Researcher: The target is the PTS EIIB type-1 domain of GlvB, a phosphotransferase enzyme IIB component from Shigella flexneri: LDQAAGILQALGGVGNISSINNCATRLRIALHDMSQTLDDEVFKKLGAHGVFRSGDAIQVIIGLHVSQLREQLDSLINSHQSA

The starting antibody Fv, numbered sequentially along each chain, is: VH: EVQLVESGGGLVQPGGSLRLSCAASGFTFSDSWMNWVRQAPGKGLEWVGEIKSKKRGGTTHYAESVKGRFTISRDDSKNSLYLQMNSLKTEDTAVYYCARGIITIRDGRVTSFYFDPWGQGTTVTVSS VL: DIVMTQTPLSLSVTPGQPASISCKSSQSLLDDDGTNNLNWVLQKPGQSPQRLIYEASNLESGVPDRFSGSGSGTDFTLKISRVEAEDVGVYYCMQWASGLTFGQGTKLEIK

This is the structural model for those sequences.
């Protein structure tokens, strides 16, 4: 849960996220503004094994719990938008 | 030589607690991603949980079957991994292995994901 | 959670005969790059597990070429072309496409 909140902030907050999903071990996030993201080392300190950026998309390599983390991120985004 | 050695297994009553240790040697433990995996008698392997290195936030994650009851910790100064097991149930009876996780990343993707080495295991029996 | 289903759960094989083990996943294990996030692991009696095959079909170094893996997506097969006494143990498929789960295991015995 703290990991999900930290990653959300590192991505520039809820308003910066266009879409989010995952594949095998990676979060795949489309962003509105890549410049609002924090440095790769912030993601790595939060548990990421790697961070890759291309255009307006960022991929964060999480590992075993990526689906669970994506669900937690979805929950945080939904609750924030419901307010 | 890369080695993991578990200890601390034993017989415990349901509702009891037990703490397992895993001593590591032959690699830089403080950089490692460590895991616990268990095997109930006559059954298959089940991942229990993980702990990331301090550089990766030292975060822990658990299988749903143990979440809230088990706690993984590490002491990098002692090259040691721990599993604190509380509120033990008979279904927690198993051989418990510690295992070092290996993840290889090339060109933005994970190309390898496995455990090497595994310890030899320590047996936990939860029985009245 | 991805459920991994192995069949059969037990095999009794005469030495020199082939063996085949099926592993089916509840979701596709195929990654965006065309690789399958599936390993085959052997646990010999009294030993810890060891990897035999990675990415569904690639043989681990030091593993005899009588072992082979095939399949993609949700259906995978491990084959042993000629079973030897040293092959006894429990074989697991293991997925890492979403979390980590193992099949139930297939116990191989010599008849």
């Amino acid at each position: 849960l703290d990991q999900a909140a930290g990653i959300l902030q590192a991505l520039g907050g809820v308003g910066n996220i266009s879409s989010i999903n995952n594949c095998a071990t990676r979060l795949r996030i489309a962003l509105h503004d890549m410049s609002q993201t924090l440095d790769d080392e912030v993601f790595k300190k939060l548990g990421a094994h790697g961070v890759f950026r291309s255009g307006d998309a960022i991929q964060v390599i999480i590992g075993l719990h990526v689906s669970q983390l994506r669900e937690q991120l979805d929950s945080l985004i939904n609750s924030h938008q419901s307010a | 030589e890369v080695q993991l050695v578990e200890s601390g297994g034993g017989l415990v009553q349901p509702g009891g607690s037990l703490r397992l240790s895993c001593a590591a040697s032959g690699f830089t433990f403080s950089d490692s991603w460590m895991n616990w995996v268990r095997q109930a008698p006559g059954k298959g392997l089940e991942w229990v949980g993980e702990i990331k290195s301090k550089k990766r936030g030292g975060t822990t994650h658990y299988a749903e079957s143990v979440k809230g009851r088990f706690t993984i910790s590490r002491d990098d100064s002692k090259n040691s991994l721990y599993l604190q097991m509380n509120s033990l149930k008979t279904e927690d009876t198993a051989v418990y292995y510690c295992a070092r996780g290996i993840i290889t990343i090339r060109d933005g993707r994970v190309t390898s994901f496995y455990f090497d080495p595994w310890g030899q295991g320590t047996t936990v029996t939860v029985s009245s | 959670d991805i459920v991994m289903t192995q069949t059969p759960l037990s095999l009794s094989v005469t030495p020199g005969q082939p063996a085949s083990i099926s592993c089916k996943s509840s979701q596709s294990l195929l990654d965006d790059d065309g690789t399958n996030n599936l390993n085959w692991v052997l646990q010999k009696p009294g030993q810890s597990p060891q990897r035999l095959i990675y990415e569904a079909s690639n043989l681990e170094s030091g593993v005899p070429d009588r072992f082979s893996g095939s399949g993609s997506g949700t259906d995978f097969t491990l084959k042993i072309s000629r079973v030897e006494a040293e092959d006894v143990g429990v074989y697991y498929c293991m997925q890492w496409a979403s979390g980590l789960t193992f099949g139930q295991g297939t116990k191989l015995e010599i008849k």

Modeller: All the structures and binding effects discussed here are computed predictions, not measurements.

Researcher: True or false: VH K55E makes the antibody a weaker binder.

Modeller: False, it is predicted to bind more strongly, and this design becomes the reference. VH Lys55 only grazes target Lys44 and Lys45. Glu55 lies near target Glu41, and VH Arg56 now approaches target Lys44. These like-charge pairings don't explain the gain, but removing a positive charge beside the target's lysines might.

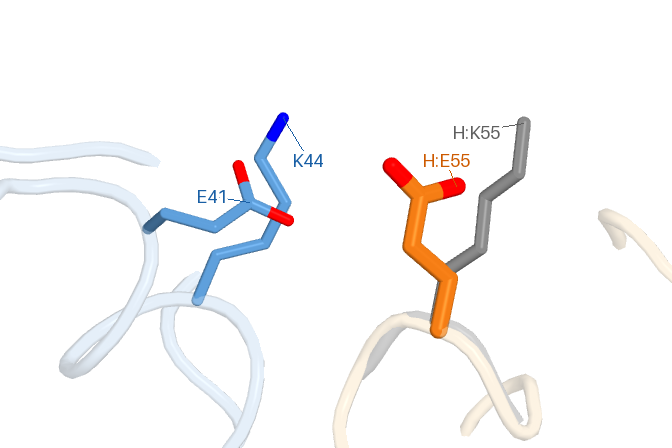
VH K55E, with the old side chain in gray, the new one in orange, and target Glu41 and Lys44 in blue. These views use one predicted model apiece and draw its polar contacts as dashes; the text goes by what most predictions agree on, which may be fewer bonds.

Researcher: After VH I103M, does the antibody bind more or less avidly?

Modeller: Slightly more avidly, by prediction, so the change is kept. Both side chains rest against target His49 from CDR-H3. The flexible, unbranched methionine may fit the ring a little better.

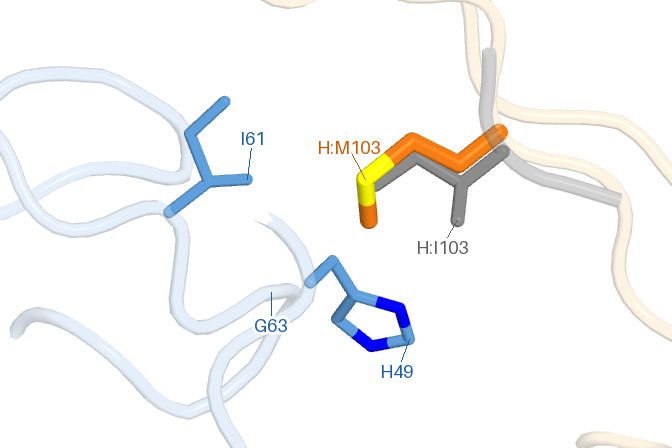
VH I103M with target His49, Ile61 and Gly63.

Researcher: Is VH W33H expected to enhance or reduce affinity?

Modeller: It is expected to do neither, and the reference stands. VH Trp33 brushes target His49 and Leu64, whereas histidine packs against His49. Other contacts come and go, including the loss of VH Trp47 against target Leu64, so the effects may cancel.

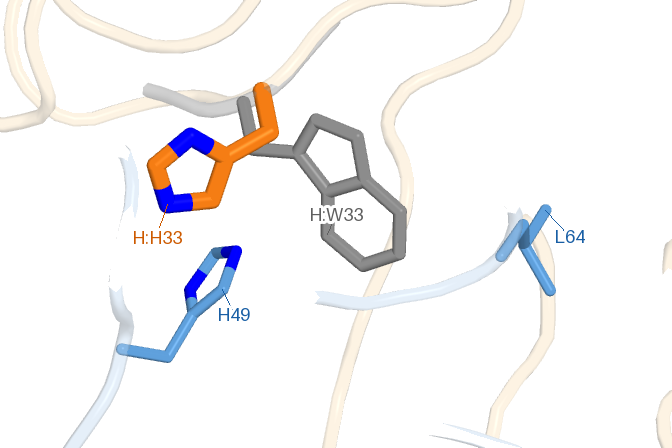
VH W33H with target His49 and Leu64.

Researcher: Do VH K52F and R56Y together help or hurt?

Modeller: They hurt predicted binding and are not kept. In CDR-H2, Lys52 hydrogen-bonds to target His49 and the backbone of Gly47 and Ile62, while phenylalanine only leans on His49. VH Tyr56 lies against target Lys44, Ala48 and His49 but lacks the arginine's hydrogen bonds to the Gly47 and Ala48 backbone. In this setting, the packing apparently fails to repay the lost bonds.

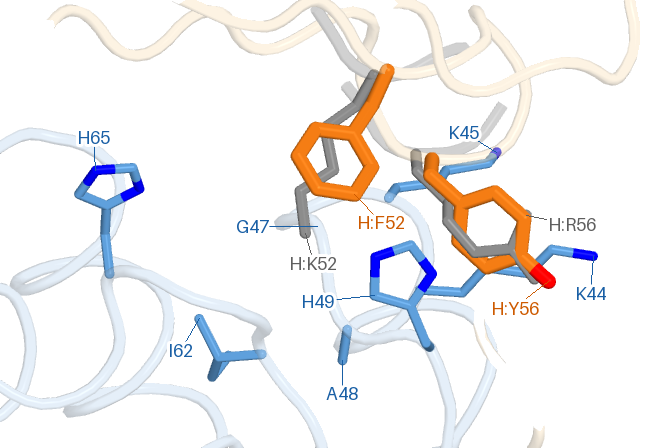
VH K52F and R56Y with target Lys44, Gly47, Ala48, His49 and Ile62.

Researcher: How does VH K52Y with R56Y compare with the reference in affinity?

Modeller: It is predicted to fall slightly short, so the reference stays. VH Tyr52 packs against target His49 and His65 and preserves the lysine's hydrogen bond to the Ile62 backbone. VH Tyr56 keeps the backbone bond to target Gly47. Those surviving bonds may be why the loss is milder than with phenylalanine.

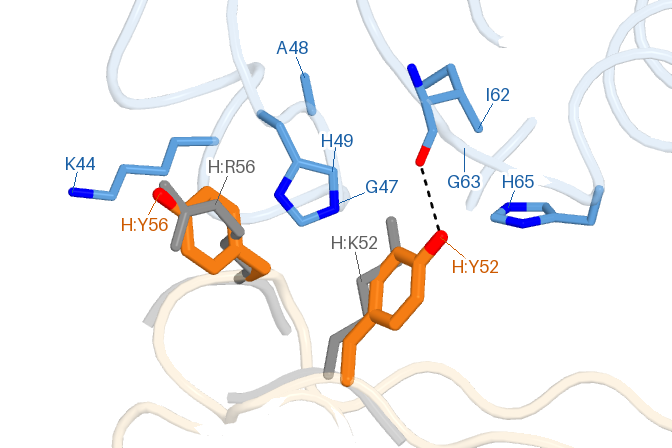
VH K52Y and R56Y with target Gly47, His49, Ile62 and His65.

Researcher: Does the design with VH G108R and VL S98R retain less affinity than the reference?

Modeller: No, it is predicted to hold more, and both changes carry forward. VH Gly108 only skims the target, whereas arginine is long enough to lie against target Phe52. VL Ser98 has no steady contact, and its replacement just reaches target Ser67 and Glu71. The new packing is a plausible cause, though the changes arrive together.

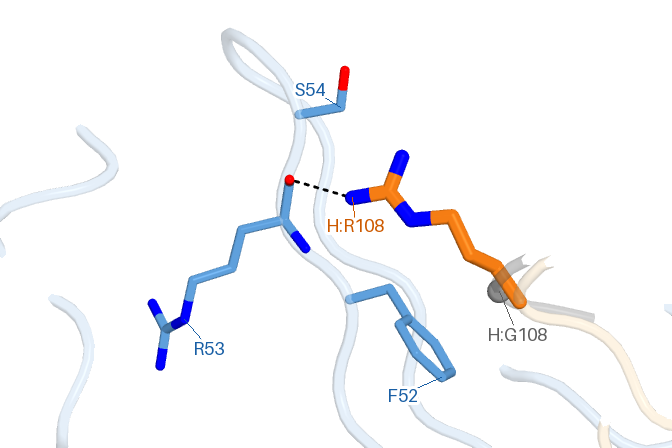
VH G108R with target Phe52, Arg53 and Ser54.

Researcher: True or false: VL E60D weakens binding.

Modeller: False; computed binding barely shifts, and Glu60 stays. Neither acid makes a lasting contact with the target from this CDR-L2 position.

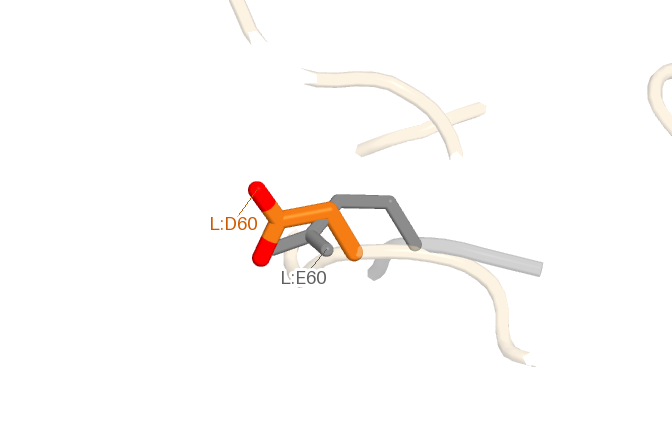
VL E60D, with no target residue close enough to show.

Researcher: After VH E50I and VL D32E, is binding more or less avid?

Modeller: Far less avid in the model, so both are discarded. VH Glu50 lightly touches target Leu64 and His65, and isoleucine loses even that. VL Glu32 retains the aspartate's salt bridge to target Arg28 and adds packing there. The contacts don't account for so large a drop, and neither change can be singled out.

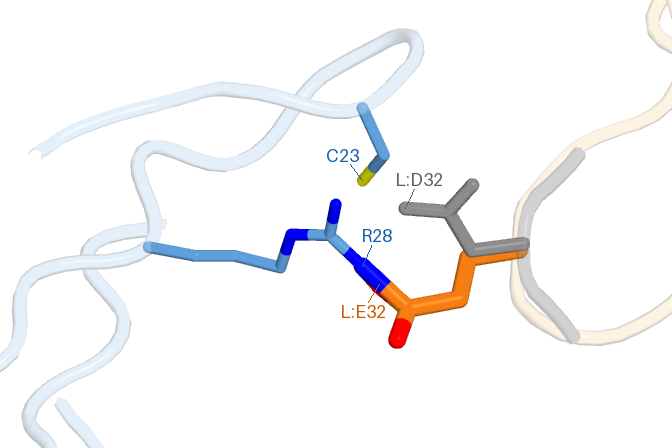
VL D32E with target Cys23 and Arg28.

Researcher: Should VH E55T enhance or reduce affinity?

Modeller: Neither effect is expected, so Glu55 remains. Threonine removes the like-charge pairing with target Glu41 and grazes Lys44 and Lys45. Since a neutral residue does as well as an acid, the earlier gain probably owes more to losing lysine than to gaining glutamate.

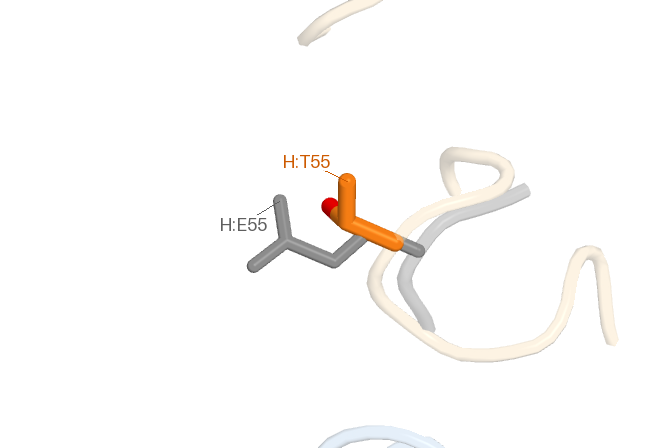
VH E55T, with no target residue near enough to be drawn.

Researcher: Does VL A97L help or hurt?

Modeller: It hurts modelled binding, and alanine stays. VL Ala97 scarcely reaches target Ala24, while leucine packs against it, and VL Asp31 gains a salt bridge to target Arg26. These additions don't explain the loss; perhaps CDR-L3 accommodates the extra bulk poorly.

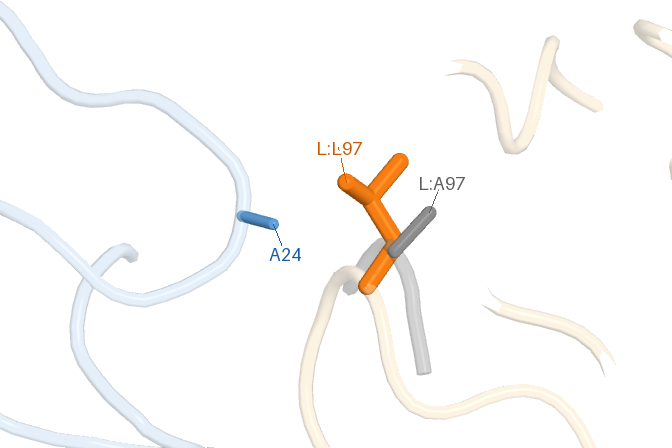
VL A97L with target Ala24.

Researcher: How does VH E50F compare with the reference?

Modeller: It matches it closely in predicted affinity and is not adopted. Phenylalanine rests on target His65, which the glutamate only brushes. A negative charge therefore seems unnecessary here, and the ring brings no net benefit.

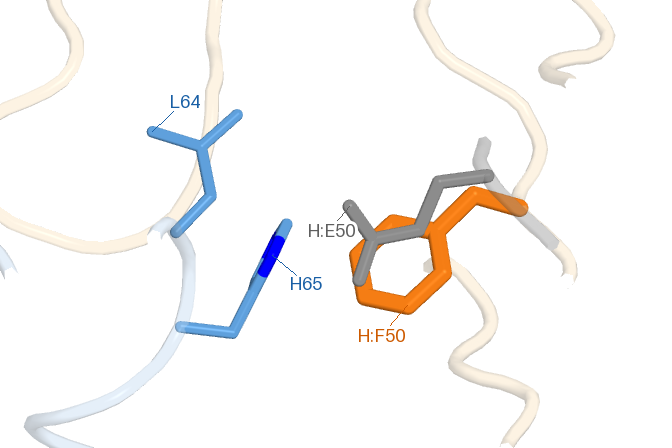
VH E50F with target Leu64 and His65.

Researcher: Does the design with VH R56Y and F113L retain less affinity than the reference?

Modeller: No, it is predicted to hold far more and becomes the reference. VH Arg56 packs against target Gly47 and His49. Tyrosine covers Lys44 and Ala48 as well, keeping the backbone bond to Gly47 while giving up the one to Ala48. VH Leu113 meets target Leu64, as phenylalanine does. The tyrosine's broader coverage may matter, but this pair alone cannot show that.

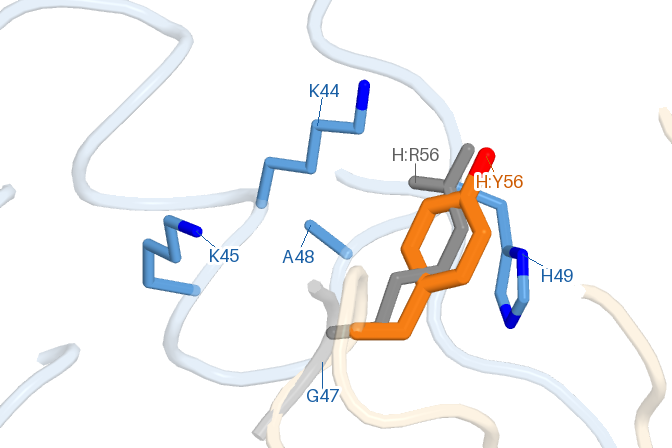
VH R56Y with target Lys44, Gly47, Ala48 and His49.

Researcher: True or false: VH W33H with K52F makes a weaker binder.

Modeller: False, predicted binding is slightly stronger, and both are kept. VH His33 trades the tryptophan's contact with target Leu64 for a hydrogen bond to His49. VH Phe52 loses the lysine's hydrogen bonds but packs against target Gly47, His49 and His65. Neither change features in an earlier gain, so they may complement each other, with histidine taking over the lysine's bond to target His49.

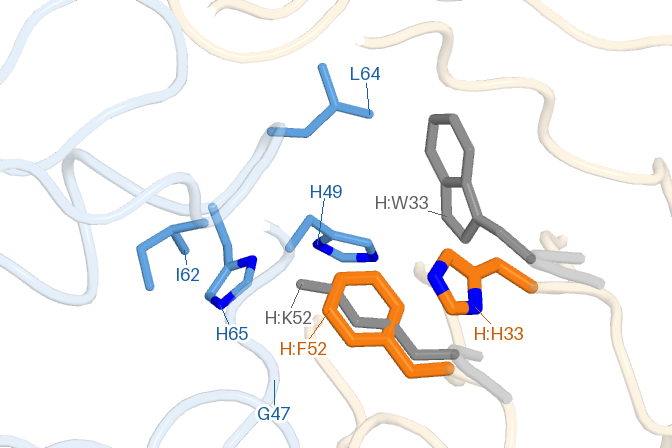
VH W33H and K52F with target Gly47, His49, Leu64 and His65.

Researcher: After the reversion VH L113F, does the antibody bind more or less avidly?

Modeller: Apparently neither; predicted binding looks unchanged, and Leu113 stays. Either hydrophobic side chain sits against target Leu64. This suggests that VH R56Y supplies most of the earlier large gain, although the surrounding sequence now differs.

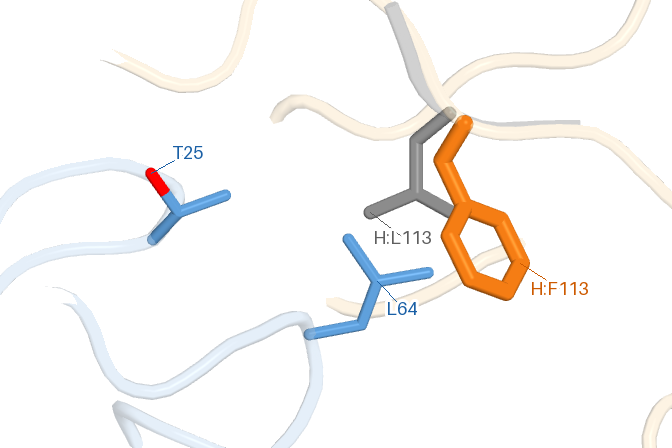
VH L113F with target Thr25 and Leu64.

Researcher: Is VH G57Y with VL D32W expected to enhance or reduce affinity?

Modeller: It is expected to reduce it greatly, and neither is kept. VL Trp32 packs against target Cys23 and Arg28 and bonds to the Asn22 backbone, but forfeits the aspartate's salt bridges to Arg26 and Arg28. VH Tyr57 bonds to target Glu41 and presses on Lys44 and Lys45, which glycine only skims. Meanwhile, VH Tyr56 loses its backbone bond to target Gly47. Lost charge pairing, a disturbed CDR-H2 or both could be responsible.

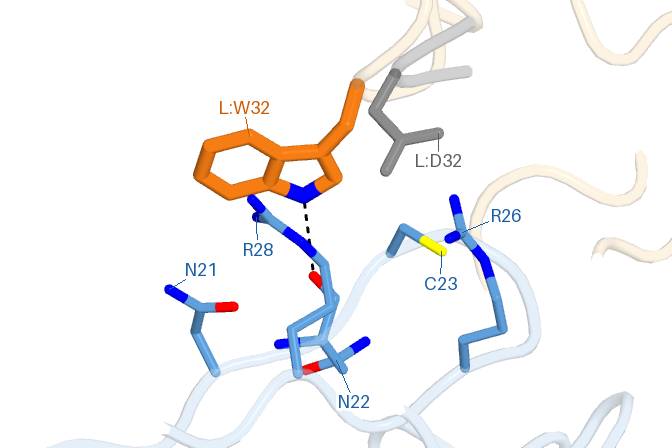
VL D32W with target Asn22, Cys23, Arg26 and Arg28.

Researcher: Does VL R98H help or hurt?

Modeller: Neither, by prediction, so arginine remains. It has only glancing contact with target Ser67 and Glu71, and histidine has no steady contact. That tolerance points to VH G108R as the likelier source of the gain it shares with VL S98R.

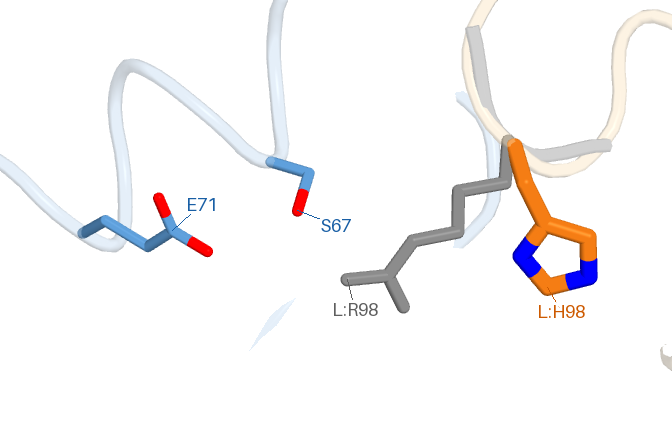
VL R98H with target Ser67 and Glu71.

Researcher: How does VH V110H compare with the reference in affinity?

Modeller: It is predicted to fall far short and is dropped. VH Val110 nestles against target Thr25, whereas histidine merely brushes Arg26. VL Asp31 also loses its bond to the target Ala24 backbone, and VL Asp32 its packing against target Cys23. The larger, more polar ring may unsettle the fit along that loop.

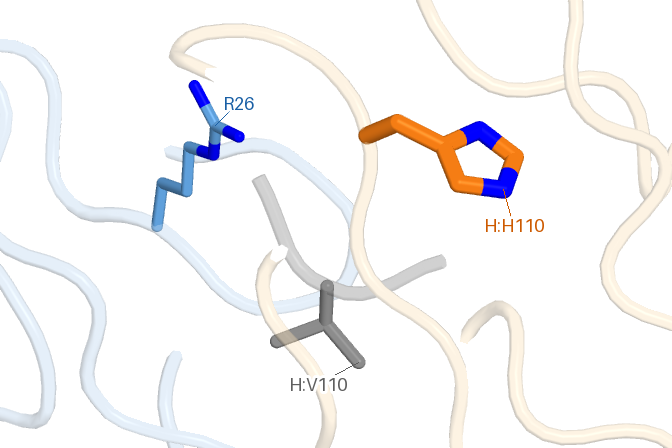
VH V110H with target Arg26, the old binder laid onto the new pose.

Researcher: Which design is best overall?

Modeller: The one carrying VH W33H, K52F, K55E, R56Y, I103M, G108R and F113L, plus VL S98R. It is predicted to bind far better than the start, with a confidently modelled interface: VH: EVQLVESGGGLVQPGGSLRLSCAASGFTFSDSHMNWVRQAPGKGLEWVGEIFSKEYGGTTHYAESVKGRFTISRDDSKNSLYLQMNSLKTEDTAVYYCARGIMTIRDRRVTSLYFDPWGQGTTVTVSS VL: DIVMTQTPLSLSVTPGQPASISCKSSQSLLDDDGTNNLNWVLQKPGQSPQRLIYEASNLESGVPDRFSGSGSGTDFTLKISRVEAEDVGVYYCMQWARGLTFGQGTKLEIK

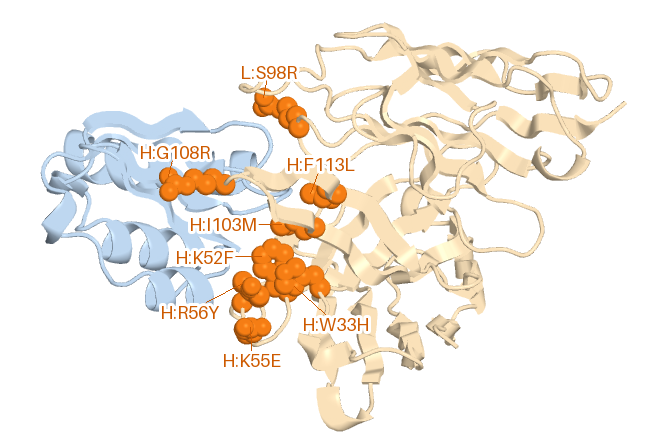
The final complex, with the target in pale blue, the binder in pale orange, and side chains that differ from the start as orange spheres.

Researcher: What does this target want from a binder?

Modeller: The predictions favor close packing around target His49. Tyrosine at VH 56 spreads over target Lys44 and Gly47 to His49, supported by VH Met103 and Ile105. A hydrogen-bond partner for target His49 also seems useful, either VH Lys52 or VH His33 paired with VH Phe52. Target Leu64 sits among hydrophobic side chains: VH Trp47, VL Leu100, and leucine or phenylalanine at VH 113. Elsewhere, the favored design places VH Arg108 against target Phe52, the compact VH Val110 against target Thr25, and the short, acidic VL Asp32 by target Arg26 and Arg28.

The predictions disfavor lysine at VH 55, histidine at VH 110 and leucine at VL 97, as well as aromatics at both VH 52 and 56 while VH Trp33 remains. VL Asp32 is safest left alone, since both designs replacing it are predicted to bind far worse, although each also carries another change.